The binder covers a patch made mostly of loops on a ferredoxin from Actinomycetes. Two stretches of chain supply most of this surface, one with a tryptophan and a pair of aspartates, the other with a tyrosine, a leucine and a cysteine next to more acidic side chains.

Target sequence: MMVGYWDPLPALEAAGDSGLVWRGDWSDRNWRNVPGPFYCGLTDTVWHLLDVAPDNVLCDDEDRGFVFRQPSDAVAVAGIVMTAHDDCYLGFARDGDEHWTVPAVREWWSERHRVEEWIDRVLPQWGANGDLAEAAGARRYSEYLAGELADDLRHYMFWLDCRRSPAPGECLPEL

Starting minibinder, 71 residues: RRYLFQARYNFAKIIRNYGVSDVDVEAMSDAELEAWLASDEAQDVLDAAVEASGGEDRPAMDHLRERFLGQ

The two are predicted to dock like this:
């Protein structure tokens, strides 16, 4: 089976009611968003997103949303569409591919300690407060950041440059 | 009021993203903003954003129109 970046935008375009995941406001994005086509900023869907997109989306401790893992299938895309439904702030956006570049992804990666430090701060606070779903989301982001994210970003960088999957034997860009 | 905060936030965002107006909704008082939202200018901002997006963002702009402009 092919290993590579899965472009979620065709699945978004095929989804009903997808228009509220729109072109967005790049300047409003949460700095915690992982590079990719989807991103979030201010949203009023804090309690809803934990139900419908817990593997992809979280809110920080100031009610700003972010995508911590880009969707890898149509079910995950549908979850983001459902999160965005009725959002009074139109916080979810789809145009990250128009903004991210290979250098920008590398810069974000080089600054990933900001995410690690934030997680280290909020995880015990959420645990102590009984905010279990939030803590689980932070834990998932931490595990992804320490694990698969580096490889996923290298595939994303290749896709940003080439807009295709790598051929067998092709090297991916280094972070 | 929460309604006005949301409207101010969203219209500032639309104007910034599309460059479709010189209006600075963030500088308006609440009374000025209420009057502006009732005016044709607010409708025109959303129409211009739809046009600038090639129609792609019509559902998002219709959402804002319904919520904040009384369509």
């Amino acid at each position: 089976m092919m290993v590579g970046y899965w472009d979620p935008l065709p699945a978004l375009e095929a989804a009903g009611d997808s228009g509220l995941v729109w072109r967005g406001d790049w300047s409003d994005r949460n700095w915690r968003n992982v590079p990719g086509p989807f991103y979030c900023g201010l949203t009023d869907t804090v309690w809803h997103l934990l139900d419908v997109a817990p593997d992809n989306v979280l809110c920080d401790d100031e009610d700003r949303g972010f995508v911590f893992r880009q969707p890898s299938d149509a079910v995950a895309v549908a979850g983001i569409v459902m999160t965005a439904h009725d959002d009074c702030y139109l916080g979810f956006a789809r145009d990250g591919d128009e903004h991210w570049t290979v250098p920008a992804v590398r810069e974000w990666w080089s600054e990933r300690h900001r995410v690690e430090e934030w997680i280290d701060r909020v995880l015990p606070q959420w645990g102590a407060n009984g905010d279990l779903a939030e803590a689980a989301g932070a834990r998932r982001y931490s595990e992804y950041l320490a694990g698969e994210l580096a490889d996923d970003l290298r595939h994303y960088m290749f896709w940003l440059d080439c807009r295709r999957s790598p051929a067998p034997g092709e090297c991916l860009p280094e972070l | 009021r929460r309604y006005l905060f949301q409207a101010r936030y969203n219209f500032a965002k639309i104007i910034r993203n599309y460059g479709v107006s010189d209006v600075d909704v963030e500088a308006m008082s609440d009374a000025e903003l209420e009057a502006w939202l009732a005016s044709d200018e607010a409708q025109d901002v959303l129409d211009a954003a739809v046009e600038a997006s090639g129609g792609e963002d019509r559902p998002a702009m219709d959402h804002l129109r319904e919520r904040f402009l009384g369509q």

The binder meets the patch with helices 1 and 4. Each round makes one or more swaps in the best design so far, the incumbent, and is compared with it. The structures and binding effects here may be plausible, but all are computed and none is measured.

Round 1 combines Arg16Thr and His63Leu. Arg16, on helix 1, forms a salt bridge with the target's Asp25 and a hydrogen bond to its Ser27. His63, on helix 4, rests against target Leu20, Asp86 and Leu90 and hydrogen-bonds to the Asp87 backbone. The variant is a far poorer predicted binder, with no reliable placement on the target. Threonine cannot make the salt bridge and leucine's side chain cannot hydrogen-bond, so either could be responsible.

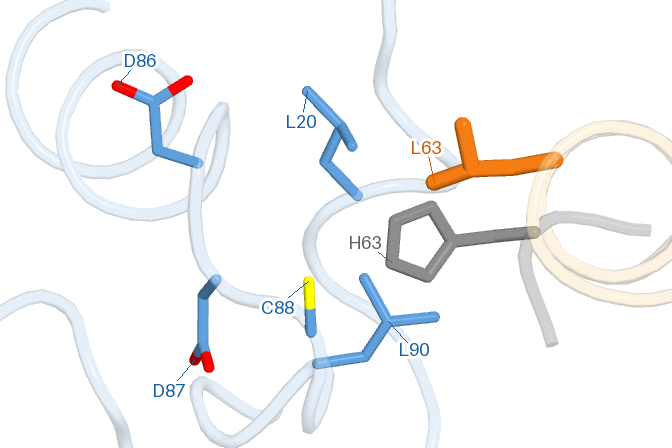
His63Leu near target Leu20, Asp86, Asp87 and Leu90, with the old side chain gray, the new one orange and target residues blue. These views use one predicted model apiece and draw its polar contacts as dashes; the description keeps to bonds found in a majority of the models.

Round 2 tries Tyr9Ile with Asn10Tyr, both on helix 1. Tyr9 lies against the target's Asp28, Leu42 and Tyr89 and hydrogen-bonds to Asp28, while Asn10 touches Tyr89 and bonds to the Cys88 backbone. Together they give a much poorer predicted binder, and its pose is too uncertain to read. Losing the ring and hydroxyl at 9, or adding bulk at 10, could account for that.

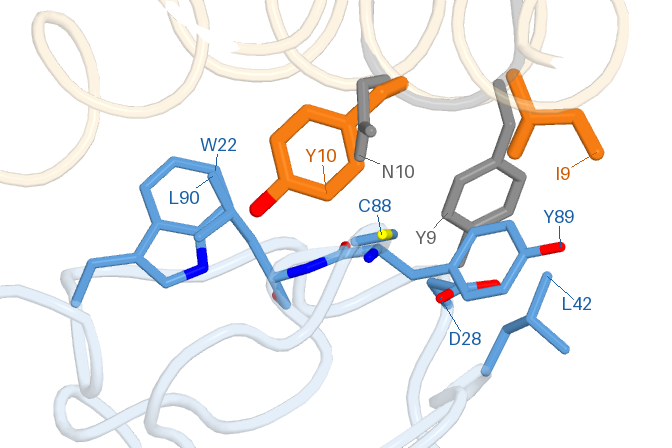
Asn10Tyr and Tyr9Ile laid onto the earlier design's pose, near target Asp28, Leu42, Cys88 and Tyr89.

In round 3 the only swap is Arg16Lys, at the residue that holds the target's Asp25 and Ser27. The result is a poorer predicted binder. Lysine keeps both interactions, but among other shifts the binder's Tyr9 loses hold of target Asp28. Perhaps arginine's longer reach and broad, flat tip set the helix in a better position, something charge alone would not do.

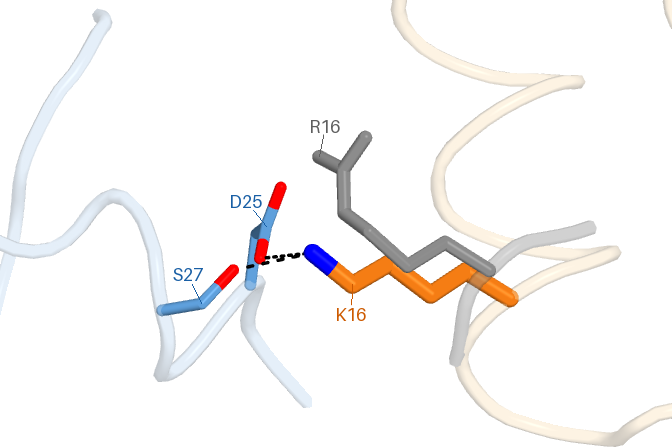
Arg16Lys beside target Asp25 and Ser27.

Round 4 makes Asn17Leu on helix 1, where the asparagine hydrogen-bonds to the backbone of target Gly24. This is a far better predicted binder and becomes the incumbent. Leu17 packs against the target's Trp22 and Asp25, although a few contacts elsewhere drop away. Covering the tryptophan with a nonpolar side chain is probably worth more than the old hydrogen bond, for which water could compete.

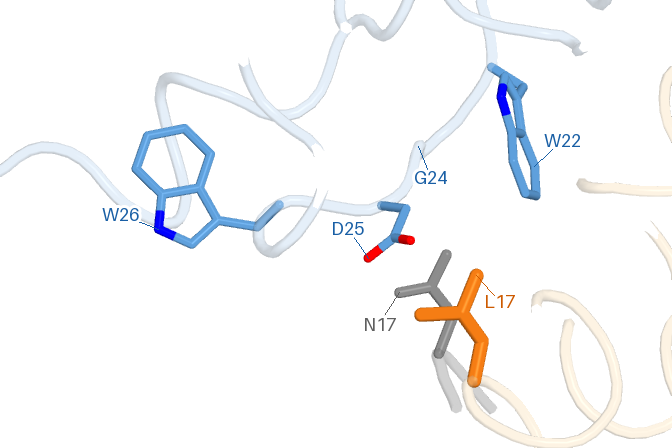
Asn17Leu among target Trp22, Gly24 and Asp25.

Round 5 pairs Phe5Met on helix 1 with Pro59Glu on helix 4. Phe5 leans on the target's Tyr89, and Pro59 on its Gly19. As a predicted binder the variant is about level with the incumbent, which stays. Met5 only grazes Tyr89. Glu59 adds a hydrogen bond to the Gly19 backbone but brings its negative charge near target Asp17. Gains and losses may cancel, or neither position may matter much.

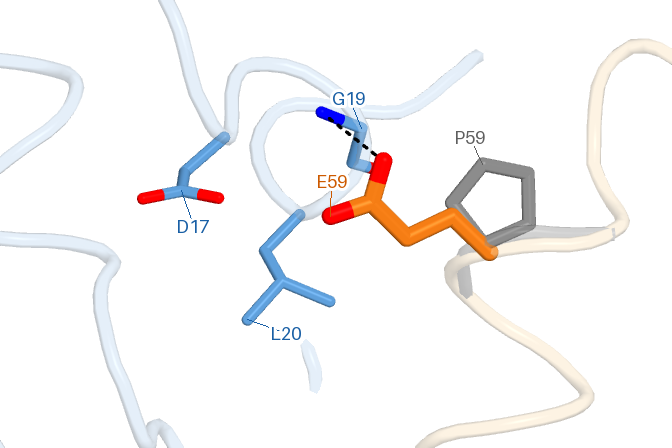
Pro59Glu near target Asp17, Gly19 and Leu20.

Gln6Ile and His63Val come together in round 6. Gln6, on helix 1, sits against the target's Cys88 and Tyr89, and His63 spans Leu20, Leu90 and the Asp87 backbone. A far poorer predicted binder results. Ile6 keeps the same partners, whereas Val63 reaches only Leu90. Valine looks too short for this site and has no polar group to offer, though this round cannot separate the two swaps.

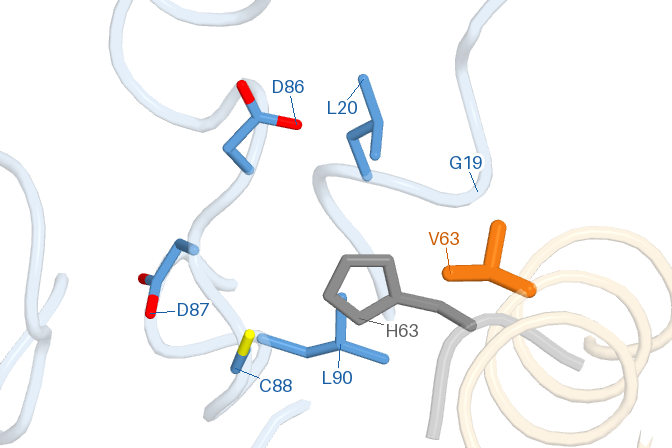
His63Val facing target Leu20, Asp86, Asp87 and Leu90.

Round 7 brings Asn10Ile and Glu56Trp. Asn10 bonds to the backbone of target Cys88, and Glu56, on helix 4, packs and forms a salt bridge with target Arg23. The pair makes a much poorer predicted binder. Ile10 settles against Tyr89 and Leu90, Trp56 hardly reaches Arg23 or Arg94, and the binder's Ala60 and His63 lose packing. Added bulk at either site may disturb how the helices sit.

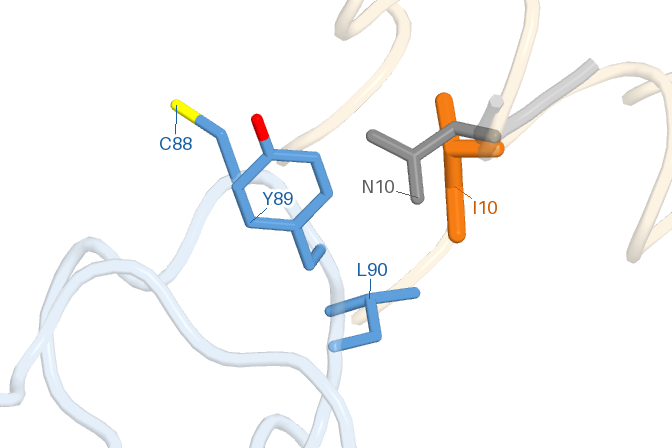
Asn10Ile beside target Cys88, Tyr89 and Leu90.

Round 8 tests Ile14Ser, on helix 1, where the isoleucine packs against the target's Trp22. This design is a far poorer predicted binder. Serine scarcely touches the ring, and the binder's Lys13 and Leu17 each give up a contact too. A small polar side chain likely leaves a gap where the tryptophan had nonpolar cover.

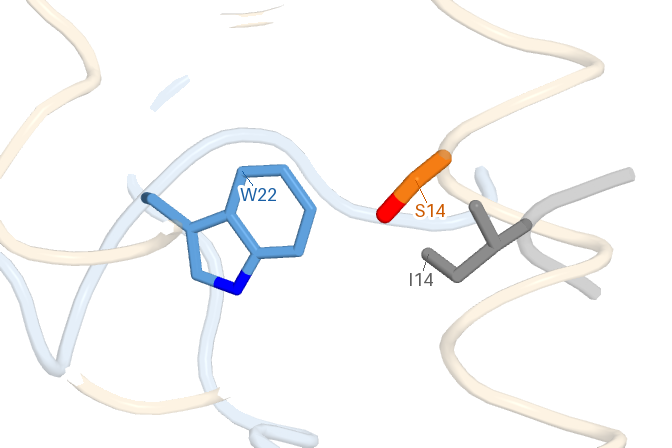
Ile14Ser next to target Trp22.

Round 9 is Glu56Gln, at the binder's salt bridge to target Arg23. It is neither a clearly better nor a clearly poorer predicted binder, so the incumbent remains. Gln56 has little contact with Arg23, which suggests the salt bridge contributes little. It also makes the loss of that bridge an unlikely explanation for round 7.

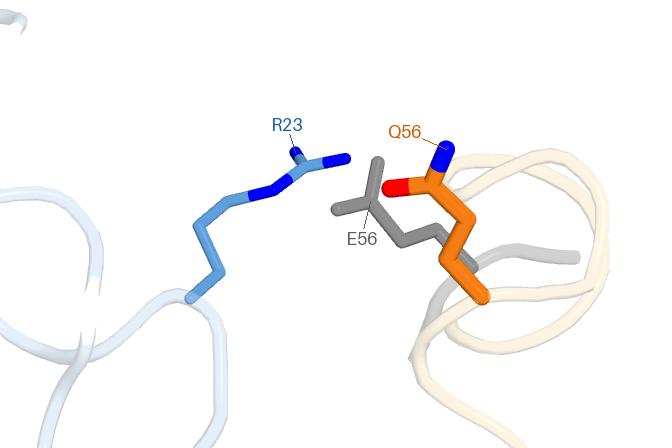
Glu56Gln near target Arg23.

Round 10 takes Gln6Ile alone, replacing the glutamine that lies against target Cys88 and Tyr89. Out comes a poorer predicted binder. Isoleucine touches the same residues, while the binder's Arg2 gains a salt bridge to target Asp44 and its His63 slips off target Asp86. These contacts do not readily explain the decline. Round 6 fell further from the same incumbent, however, implying that His63Val did harm of its own there.

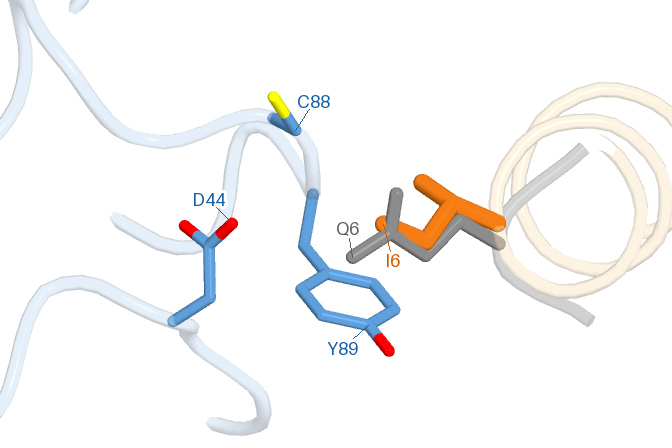
Gln6Ile with target Asp44, Cys88 and Tyr89.

Round 11 introduces Lys13Arg and Glu56Arg. Lys13, on helix 1, lies along the target's Trp22 and Asp25 and hydrogen-bonds to the Tyr89 backbone, and Glu56 pairs with Arg23. The variant is a better predicted binder and takes over as the incumbent. Arg13 keeps the Asp25 and Tyr89 contacts, and Arg56 only brushes Arg23. The binder's Gln6 gains a hydrogen bond to target Asp44, but some packing is lost. Extra positive charge may suit this acidic target, though the contacts offer no clear explanation and neither swap can be credited alone.

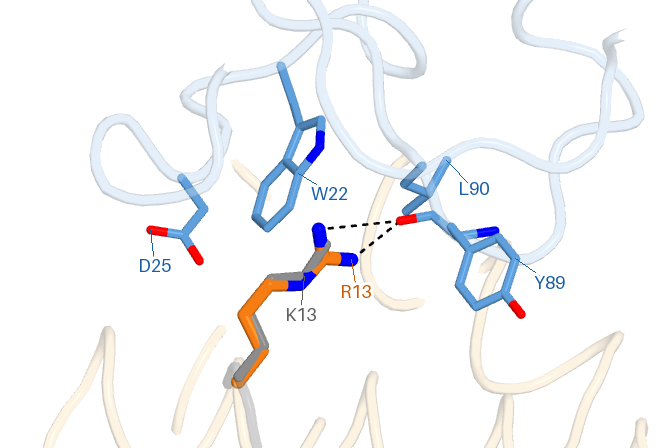
Lys13Arg among target Trp22, Asp25, Tyr89 and Leu90.

For round 12 the swaps are Tyr9Phe and Arg13Phe. Tyr9 bonds to target Asp28 and packs against Leu42 and Tyr89, and Arg13 links Asp25 with the Tyr89 backbone. This is a much poorer predicted binder, with no dependable pose. Both swaps remove hydrogen-bond donors, and one also removes a positive charge beside the target's aspartates, any of which could matter.

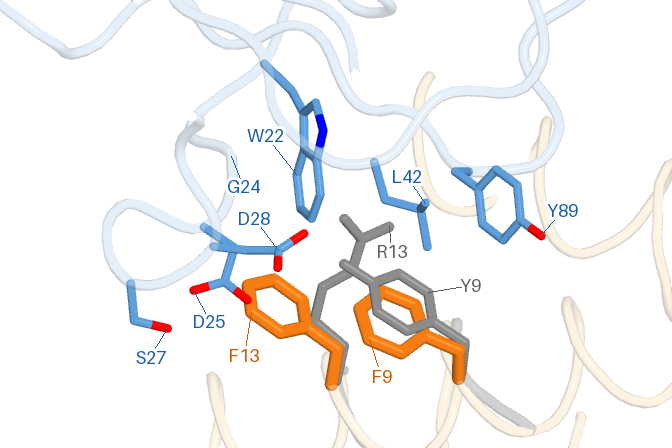
Arg13Phe and Tyr9Phe laid onto the earlier design's pose, near target Trp22, Asp25, Asp28 and Tyr89.

Round 13 combines Arg13His, at the same link between target Asp25 and Tyr89, with Phe68Met, where the helix 4 phenylalanine touches target Cys88. The outcome is a far poorer predicted binder that cannot be placed with confidence. Histidine is shorter than arginine and mostly neutral, so it may fail to span the site, but losing the ring at 68 could contribute as well.

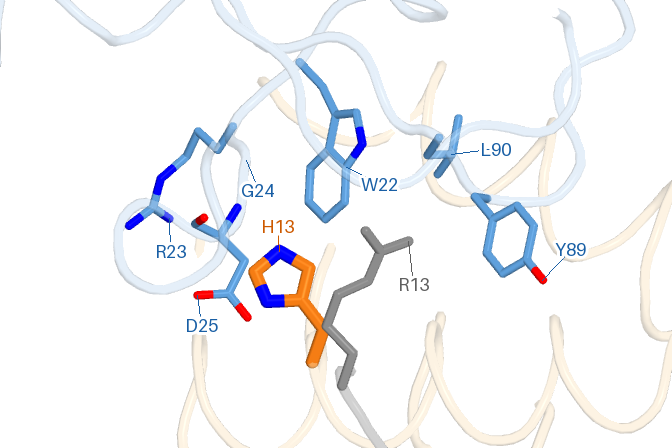
Arg13His near target Trp22, Asp25, Tyr89 and Leu90.

Round 14 tries Asn10Met and Arg16Val. Asn10 bonds to the target's Cys88 backbone, and Arg16 engages its Asp25 and Ser27. They yield a much poorer predicted binder. Met10 packs against Tyr89, Val16 finds no lasting partner, and the binder's Phe5 and Gln6 lose contacts. Since even lysine at 16 was a setback, losing the arginine is a likely cause, though methionine may share the blame.

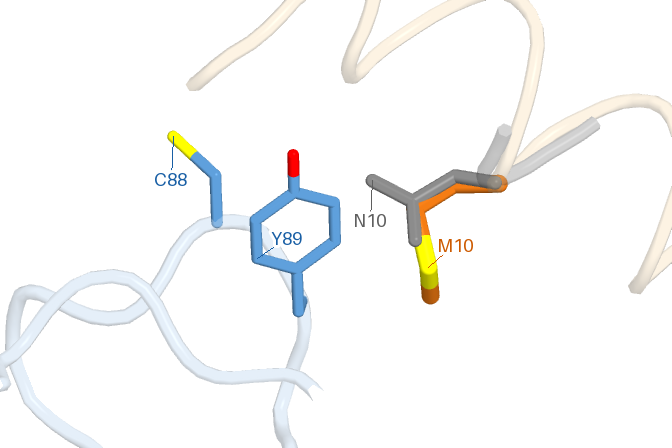
Asn10Met beside target Cys88 and Tyr89.

Round 15 makes Asn10Val, Arg13Lys, Leu17Val and His63Tyr. Going in, Asn10 bonds to the target's Cys88 backbone, Arg13 contacts Asp25 and the Tyr89 backbone, and Leu17 touches Asp25. His63 packs against Leu20 and Leu90 and bonds to the Asp87 backbone. The combination is a better predicted binder, and all four swaps pass into the new incumbent.

Val10 packs against target Tyr89 and Leu90. The restored Lys13 touches Trp22 and Asp25, forms a salt bridge with Asp28, and bonds to the backbones of Tyr89 and Leu90. Val17 meets Trp22, Arg23 and Asp25. Tyr63 lies across Leu20, Asp86, Asp87 and Cys88 and hydrogen-bonds to Asp86. The gain plausibly comes from a closer fit along both loops, but it belongs to the set as a whole.

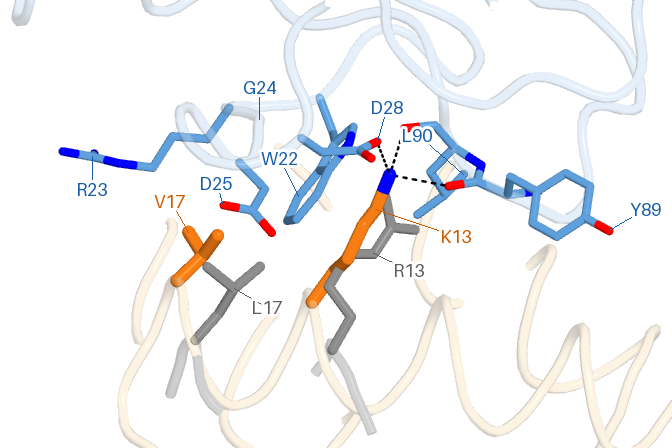
Arg13Lys and Leu17Val among target Trp22, Arg23, Asp25, Asp28, Tyr89 and Leu90.

Round 16 joins Tyr9Phe to Arg56Gly, Asp57Leu and Ala60Ile on helix 4. Tyr9 bonds to target Asp28 and packs against Leu42 and Tyr89. Arg56 sits near the like charge of target Arg94, and Ala60 touches Leu90. Asp57 packs against Trp22, bonds to the Arg23 backbone and forms a salt bridge with Arg94. The variant is a far poorer predicted binder, without a trustworthy pose. Lost polar contacts at 9 and 57, a helix-weakening glycine or crowding at 60 could each be involved.

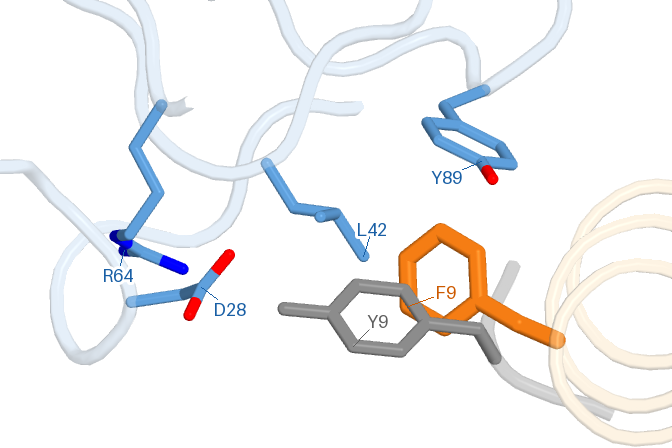
Tyr9Phe near target Asp28, Leu42, Arg64 and Tyr89.

The best design overall is the one from round 15, a far better predicted binder than the start, with a confidently modelled interface. Its net changes are Asn10Val, Asn17Val, Glu56Arg and His63Tyr.

Final sequence: RRYLFQARYVFAKIIRVYGVSDVDVEAMSDAELEAWLASDEAQDVLDAAVEASGGRDRPAMDYLRERFLGQ

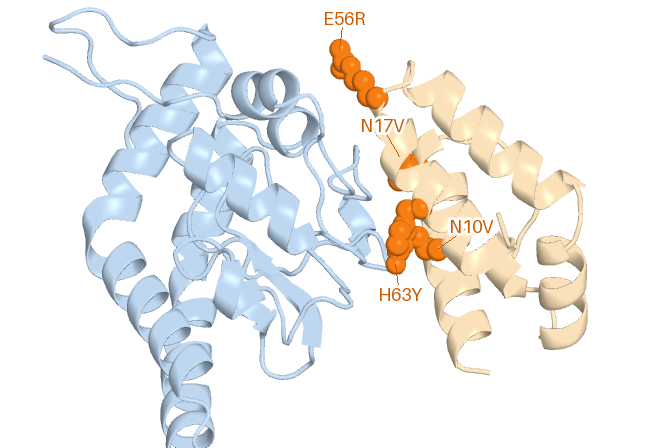
The whole final complex, with the target pale blue, the binder pale orange and side chains that differ from the start as orange spheres.

The predictions favor nonpolar cover for the target's Trp22, with isoleucine at binder position 14 and leucine or valine at 17. Toward target Asp25, Ser27 and Asp28, they favor arginine at 16, lysine or arginine at 13, and tyrosine at 9. The case for Tyr9 is indirect: every variant without it lost its pose, but each carried other swaps too.

Along the target's Asp86 to Leu90 loop, the favored binder residues are glutamine at 6, a compact asparagine or valine at 10, and a ring able to hydrogen-bond, histidine or tyrosine, at 63. Position 56 seems to need no negative charge, and 5 and 59 tolerated the one pair of swaps tried. The predictions argue against a small polar residue at 14, isoleucine at 6, shortening Arg16, or an aliphatic residue at 63. More tentatively, they disfavor rings at 13 and larger side chains at 10.